Biochemist: The target is the GrpB protein from Paenibacillaceae.

Target sequence: MSRTHIHVREHGSWSEQFNLLFRDYLRTHEIERNDYAQVKIDLAKKYRDQRIAYVEGKTEMVWHIMQKANVWSQISGWKPGISDC

Starting minibinder sequence: SRRERRAARAFLARVRELEREARRQAPRASENARRRFFGAFAAALDRSGLSSSNKRKVIRAYFRFLEENDFQSYADFLRLFAPFRPRLERLLLQ

Predicted starting complex, target first:
Amino acid sequence: MSRTHIHVREHGSWSEQFNLLFRDYLRTHEIERNDYAQVKIDLAKKYRDQRIAYVEGKTEMVWHIMQKANVWSQISGWKPGISDC
Amino acid sequence: SRRERRAARAFLARVRELEREARRQAPRASENARRRFFGAFAAALDRSGLSSSNKRKVIRAYFRFLEENDFQSYADFLRLFAPFRPRLERLLLQ
């Protein structure tokens, strides 16, 4: 009981909303989804034994995708829970 | 270097301006205010003169800040952003 401190995961938390936006954007944008998948493959090959460099490369790509997703969310009227419905 | 430090100070000054503006608007903020803040912060970083290495450090710090803090409101976001800002200063100006 006391060992399982539960941070209430409320629907619509900001970290969850951020992850949902990323997921929903890629689900609806095949070109960007395929580009991201290819970037991950290329980074895994290039930095096979260099985890830090691999993570750094992915972080930058995720940042760029999130900027595009953010613009898309404003244009499309995306809301954080709707995609599950 | 002197140029990198100047760029860091300019970026941090812009971040302080964004924070002040966000606090003035917070009582009337809409549900998408955090996403608009993200857009403004990202634009400030893109326009900064920081090196690519320092830009990546800021990106990682911002993502970590979001993951470590499971807040529900824009007011909570801004309250937690206040201690985050000096972490950025230490990161860039050491």
């Amino acid at each position: 009981m006391s060992r399982t401190h539960i941070h209430v995961r409320e629907h619509g938390s900001w970290s969850e909303q951020f992850n949902l936006l990323f997921r929903d954007y890629l689900r609806t944008h095949e070109i960007e989804r395929n580009d991201y998948a290819q970037v991950k493959i290329d980074l895994a090959k290039k930095y096979r034994d260099q985890r830090i460099a691999y993570v750094e490369g992915k972080t930058e790509m995720v940042w760029h995708i999130m900027q595009k997703a953010n613009v898309w969310s404003q244009i499309s009227g995306w809301k954080p829970g709707i995609s599950d419905c | 270097s002197r140029r990198e430090r100047r760029a860091a100070r300019a970026f941090l000054a812009r971040v302080r301006e964004l924070e002040r503006e966000a606090r003035r608007q917070a009582p009337r903020a809409s549900e998408n205010a955090r996403r608009r803040f993200f857009g403004a912060f990202a634009a400030a970083l893109d326009r900064s003169g920081l090196s690519s290495s320092n830009k990546r450090k800021v990106i990682r710090a911002y993502f970590r800040f979001l993951e470590e803090n499971d807040f529900q409101s824009y007011a909570d976001f801004l309250r937690l952003f206040a201690p985050f800002r000096p972490r950025l200063e230490r990161l860039l100006l050491q």

Structural biologist: All structures here are modelled, so every effect on binding is a prediction rather than a measurement.

Biochemist: What does R34G do in the binder's second helix?

Structural biologist: It is predicted to strengthen binding. Arg34 rests against the target's Trp14, whereas glycine only grazes Trp14 and Phe18. The neighbouring binder residue, Arg35, gains contact with target Phe18, so removing a long side chain may help the helix settle against this aromatic patch. This design becomes the template, the best so far, on which further mutations are made.

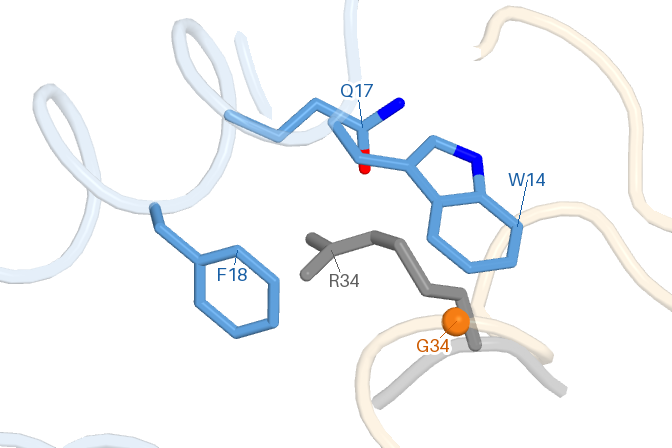
R34G near target Trp14, Gln17 and Phe18, with the old side chain gray, the new residue orange and target residues blue. Here and below, any dashes link polar atoms that lie close in one sampled model; only those that persist from model to model count as bonds in the text.

Biochemist: What about A42Q, further along that helix?

Structural biologist: The predicted effect is neutral, and the template keeps alanine. Glutamine meets the same target residues, Trp63 and Gln67, while binder Phe38 loses contact with Gln67. The longer, polar side chain finds no new partner.

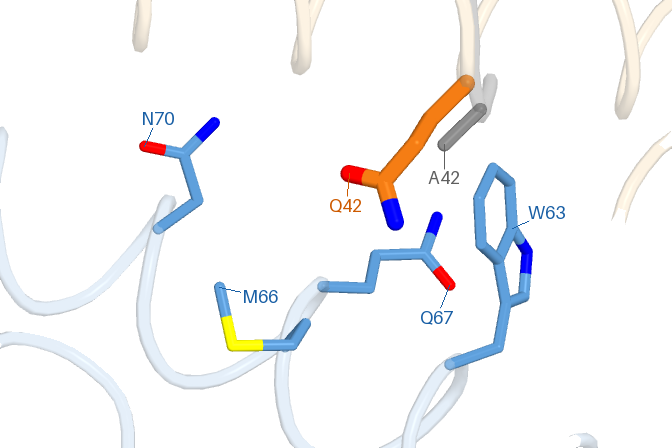
A42Q with target Trp63, Met66, Gln67 and Asn70.

Biochemist: And A42S together with E67S, in the third helix?

Structural biologist: The pair is predicted to be harmless, but is not carried forward. Ser42 lies against target Trp63 and Gln67, as alanine does. Binder Glu67 only skims target Ser15, and its replacement makes no lasting contact, so there seems little to lose there.

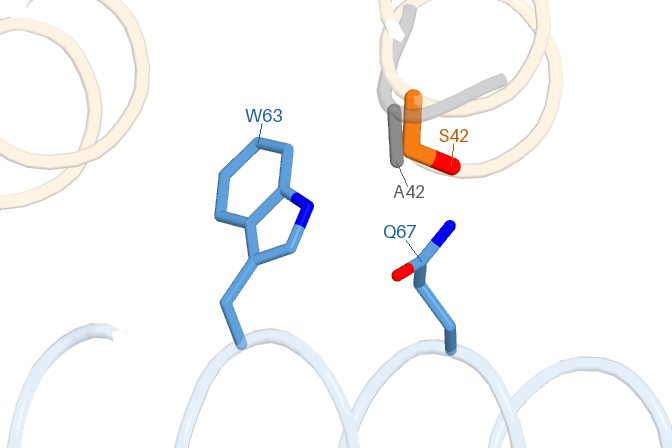
A42S beside target Trp63 and Gln67.

Biochemist: How does F38Y fare in the second helix?

Structural biologist: Predicted binding stays about the same. Both rings contact target Phe18, Trp63, Met66, Gln67 and Asn70. Tyrosine adds hydrogen bonds to the backbone of Trp63 and Gln67, but these may only repay the cost of taking its hydroxyl out of water. Phe38 stays.

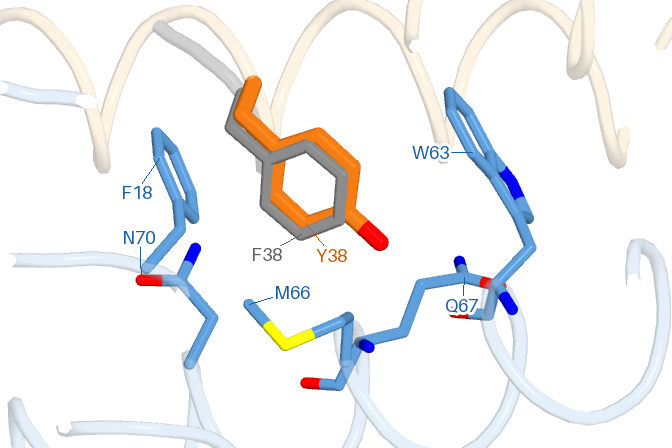
F38Y among target Phe18, Trp63, Met66, Gln67 and Asn70.

Biochemist: What happens with R56A and I59R, both in the third helix?

Structural biologist: The modelled interface improves, and both enter the template. Beforehand, binder Arg56 forms a salt bridge with target Glu60, and binder Ile59 touches target Thr59 and Trp63. Now Ala56 hardly reaches Glu60, while Arg59 takes over the bridge and still lies against Trp63, although binder Leu45 loses that ring. Arginine's long stem and charged tip plausibly suit an aromatic residue beside an acid, but this design cannot separate the two mutations.

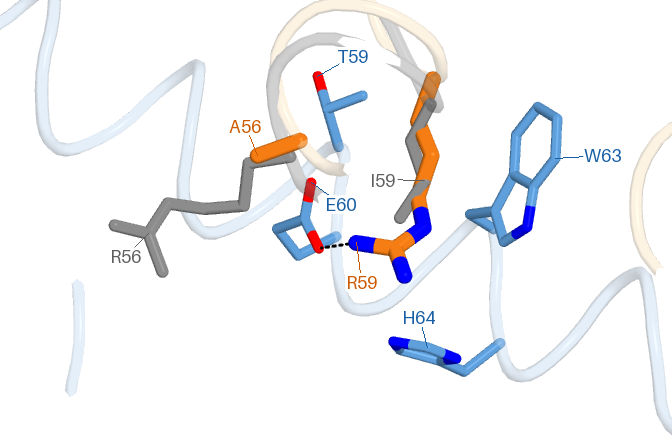
R56A and I59R with target Thr59, Glu60, Trp63 and His64.

Biochemist: What does L66V do in the same helix?

Structural biologist: It is predicted to be neutral. Leu66 contacts target Phe18, while the shorter valine only brushes Phe18 and Ser15. That hydrophobic contact appears dispensable, though the template retains leucine.

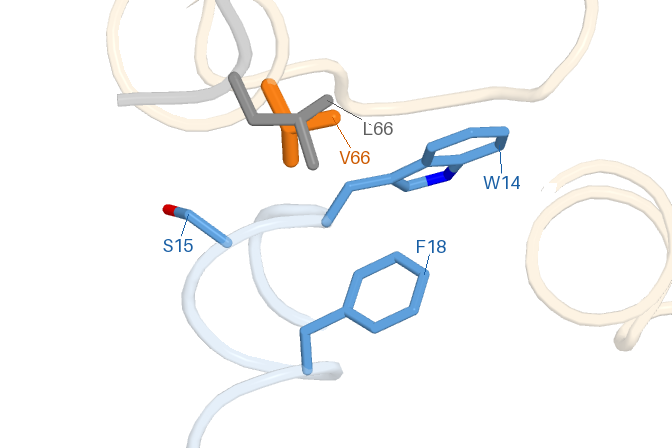
L66V near target Trp14, Ser15 and Phe18.

Biochemist: And S73W, in the loop after that helix?

Structural biologist: The modelled interface is no better or worse, so serine remains. Ser73 makes only glancing contact with target Trp14, and tryptophan finds no stable partner for its large ring. Binder Gln72 picks up target Gly12, without evident benefit.

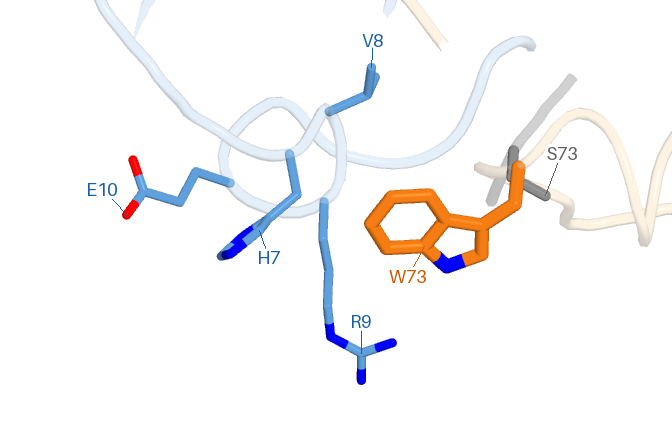
S73W with target His7, Val8, Arg9 and Glu10.

Biochemist: Suppose R59Y is combined with the loop mutation D70T?

Structural biologist: Together they are predicted to be neutral, and neither is kept. Tyr59 touches target Thr59, Glu60 and Trp63 but cannot form the salt bridge, and Thr70 gives up aspartate's hydrogen bond to target Ser13. Binder Arg35 and Asp46 lose target Phe18 and Gln67, respectively. In exchange, binder Leu45 regains Trp63, and the backbone of binder Phe71 hydrogen-bonds to target Ser15. The gains and losses may cancel.

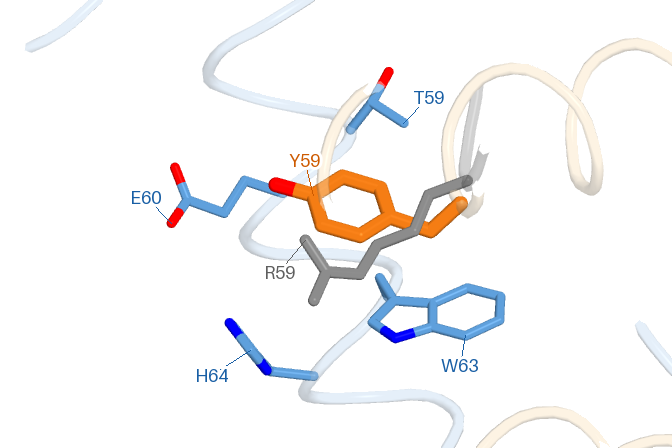
R59Y beside target Thr59, Glu60, Trp63 and His64.

Biochemist: What about Q72Y in that loop?

Structural biologist: Little changes in predicted binding. Gln72 skims target His7 and Ser13, while tyrosine sits more fully against Gly12 and Ser13. However, binder Asp70 loses its hydrogen bond to Ser13, perhaps offsetting the added contact. The template is unchanged.

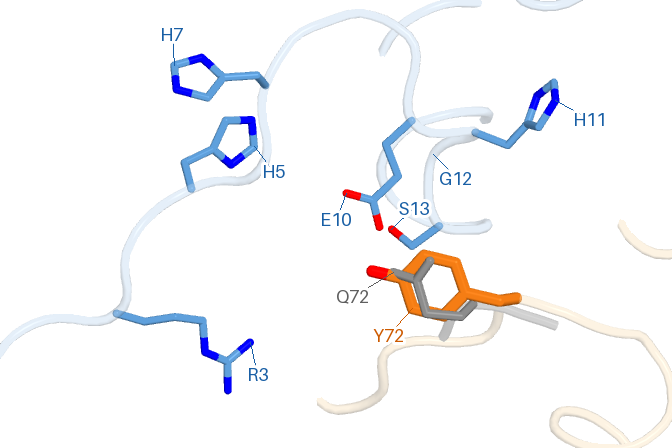
Q72Y with target His7, Gly12, Ser13 and nearby residues.

Biochemist: Back in the second helix, what do G34Y and F38Q do together?

Structural biologist: They are predicted to be strongly deleterious, and both are dropped. Tyr34 reaches target Trp14 and hydrogen-bonds to Gln17. But where Phe38 spans target Phe18, Trp63, Met66, Gln67 and Asn70, Gln38 retains only Met66. Binder Arg35 also loses Phe18 and its backbone hydrogen bond to Asn70, and binder Asp70 loses target Ser13, though binder Leu45 regains Trp63. Removing the ring at 38 may leave a hydrophobic surface poorly covered, and bulk at 34 may displace the helix. Either or both could be responsible.

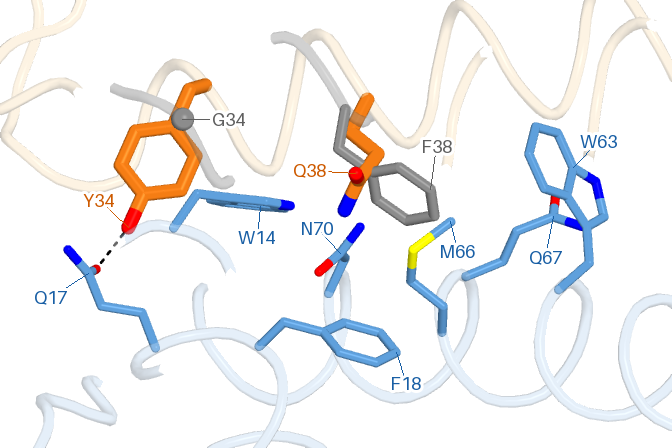
G34Y and F38Q with target Trp14, Gln17, Phe18, Trp63, Met66, Gln67 and Asn70.

Biochemist: How about E31D, in the loop before that helix?

Structural biologist: It is predicted to be harmless, with no gain. Glu31 has only marginal contact with target Gln17, Lys79 and Pro80, and the shorter aspartate just grazes Gln17. Neither acid is firmly engaged in this setting, and glutamate stays.

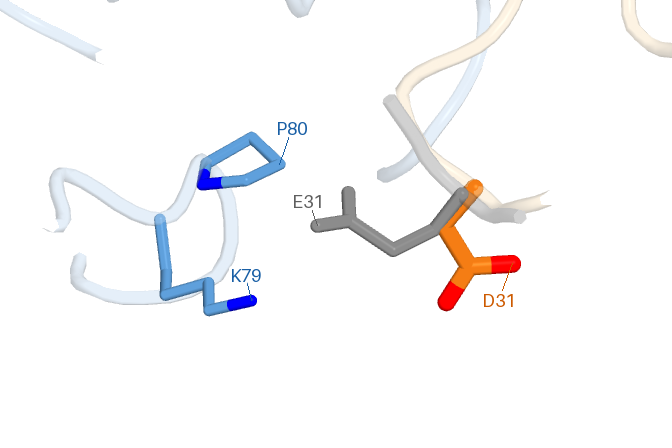
E31D near target Lys79 and Pro80.

Biochemist: What does R35I do in the second helix?

Structural biologist: The predicted effect is positive, and Ile35 joins the template. Arg35 contacts target Phe18 and Trp78, with hydrogen bonds to Gln17 and, through its backbone, Asn70. Isoleucine instead nestles among Gln17, Phe18, Leu21 and Asn70, and a compact hydrophobic side chain probably suits that largely nonpolar patch better.

Other contacts shift too. Binder Glu31 now rests against target Lys79 and Pro80, while binder Phe38 loses Phe18 and Asn70. Binder Phe71 trades its backbone hydrogen bond with target Trp14 for one with Ser15.

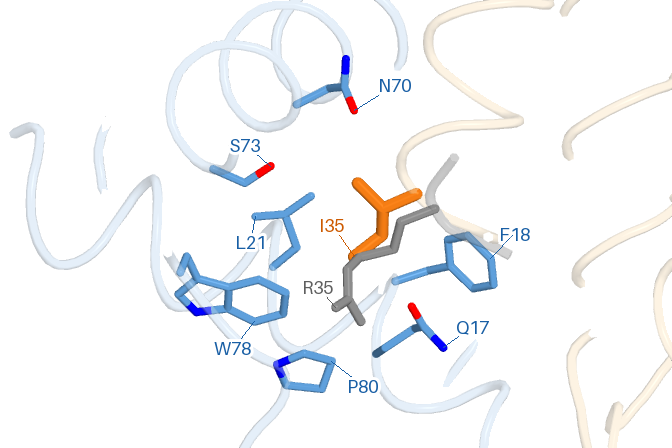
R35I among target Gln17, Phe18, Leu21, Asn70 and Trp78.

Biochemist: And N32S, in the preceding loop?

Structural biologist: That is predicted to be neutral, so asparagine remains. Asn32 lightly brushes target Gln17 and Trp78, and serine does likewise with Trp78, Lys79 and Pro80. Both polar side chains stay at the fringe of the interface.

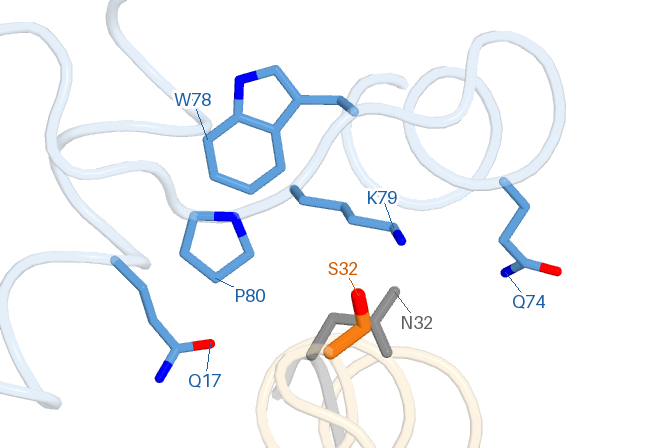
N32S with target Gln17, Trp78, Lys79 and Pro80.

Biochemist: What happens with S73Q, in the loop after the third helix?

Structural biologist: It is predicted to weaken binding, and the template keeps serine. Either residue scarcely reaches target Trp14. Elsewhere, binder Glu31 gains a backbone hydrogen bond to target Gln17, and binder Phe38 recovers target Phe18. These contacts don't explain the decline, and size alone is unconvincing, since tryptophan is tolerated here on an earlier template.

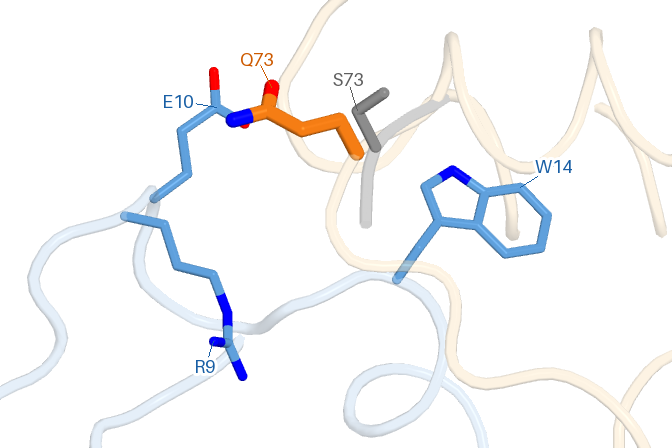
S73Q near target Arg9, Glu10 and Trp14.

Biochemist: What about A56R with P86R, in the third and fourth helices?

Structural biologist: The modelled interface holds level, and neither is adopted. The restored Arg56 touches target Glu60 without a salt bridge, and binder position 86 has no persistent target contact either way. This hints that the earlier paired gain owes more to Arg59 than to Ala56, though P86R complicates the comparison.

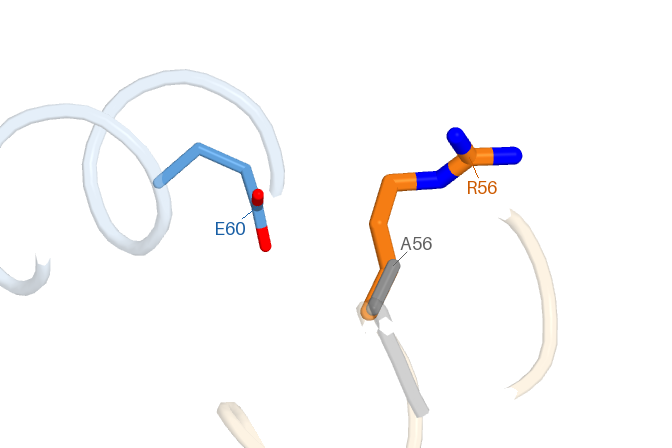
A56R beside target Glu60.

Biochemist: How does E67G fare in the third helix?

Structural biologist: Binding is expected to stay much the same. Glu67 only grazes target Arg3, and glycine has no regular partner. As with serine here, losing the acid appears to cost little. The template keeps glutamate.

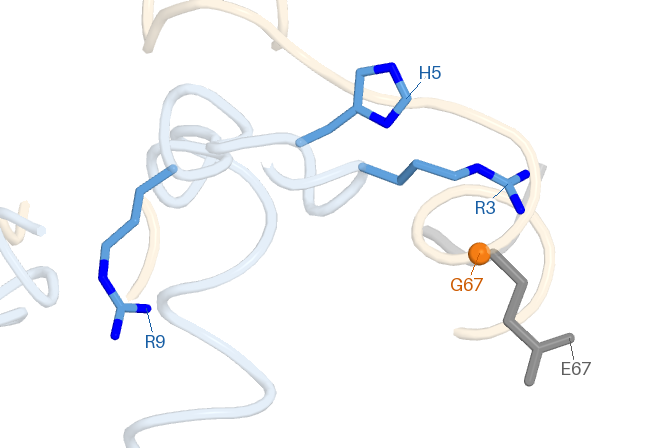
E67G with target Arg3, His5 and Arg9.

Biochemist: And D70E in the following loop?

Structural biologist: Its predicted effect is neutral, and it is not retained. Asp70 hydrogen-bonds to target Ser13, whereas the longer glutamate merely skims Ser13 and Ser15. That bond seems optional, consistent with the design containing Thr70.

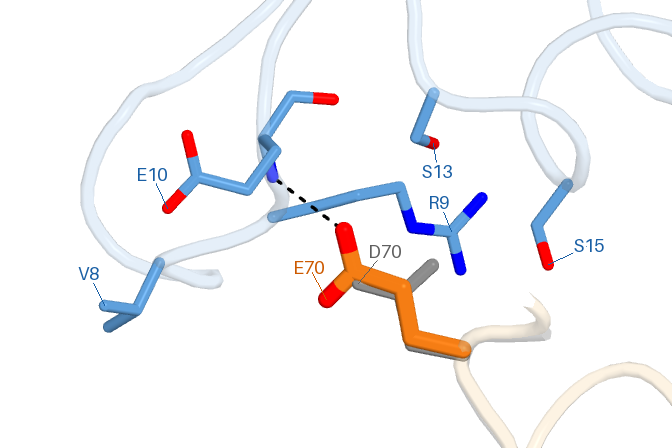
D70E near target Ser13, Ser15 and neighbouring residues.

Biochemist: Which design is best overall?

Structural biologist: The one carrying R34G, R35I, R56A and I59R. It is predicted to bind far better than the starting design, and its interface is modelled with confidence.

Final sequence: SRRERRAARAFLARVRELEREARRQAPRASENAGIRFFGAFAAALDRSGLSSSNKAKVRRAYFRFLEENDFQSYADFLRLFAPFRPRLERLLLQ

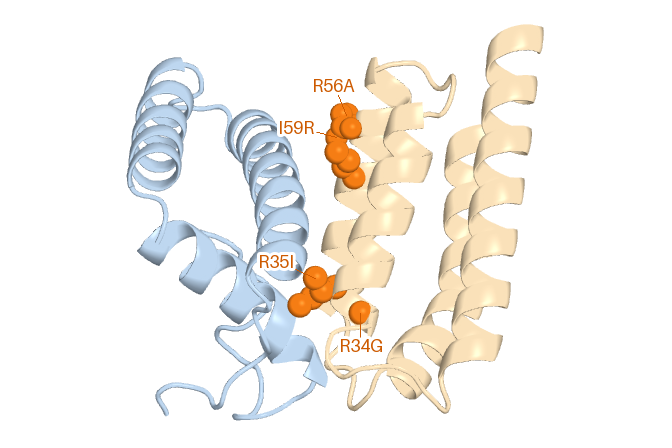
The final complex, with the target pale blue, the binder pale orange and side chains that differ from the start as orange spheres.

Biochemist: So what does this target want from a binder?

Structural biologist: The predictions favor a hydrophobic core around target Trp63, supplied by binder Phe38, Phe41, Ala42, Tyr62 and Phe63. Position 38 accepts phenylalanine or tyrosine, while 42 tolerates serine or glutamine. They also favor glycine at binder position 34 and a compact hydrophobic residue, isoleucine, at 35, facing target Phe18 and Leu21. Binder Phe71, Tyr74 and Phe77 cover target Trp14.

Around that core, the best model pairs opposite charges: binder Arg59 with target Glu60, binder Arg60 with target Glu56, and binder Glu31 with target Lys79. Position 59 seems to suit a side chain reaching both Glu60 and Trp63, as tyrosine also does alongside D70T.

The predictions argue against combining tyrosine at 34 with glutamine at 38, and against glutamine at 73. Most other changes at the fringe make little difference, and an extra contact or hydrogen bond does not by itself mean stronger predicted binding.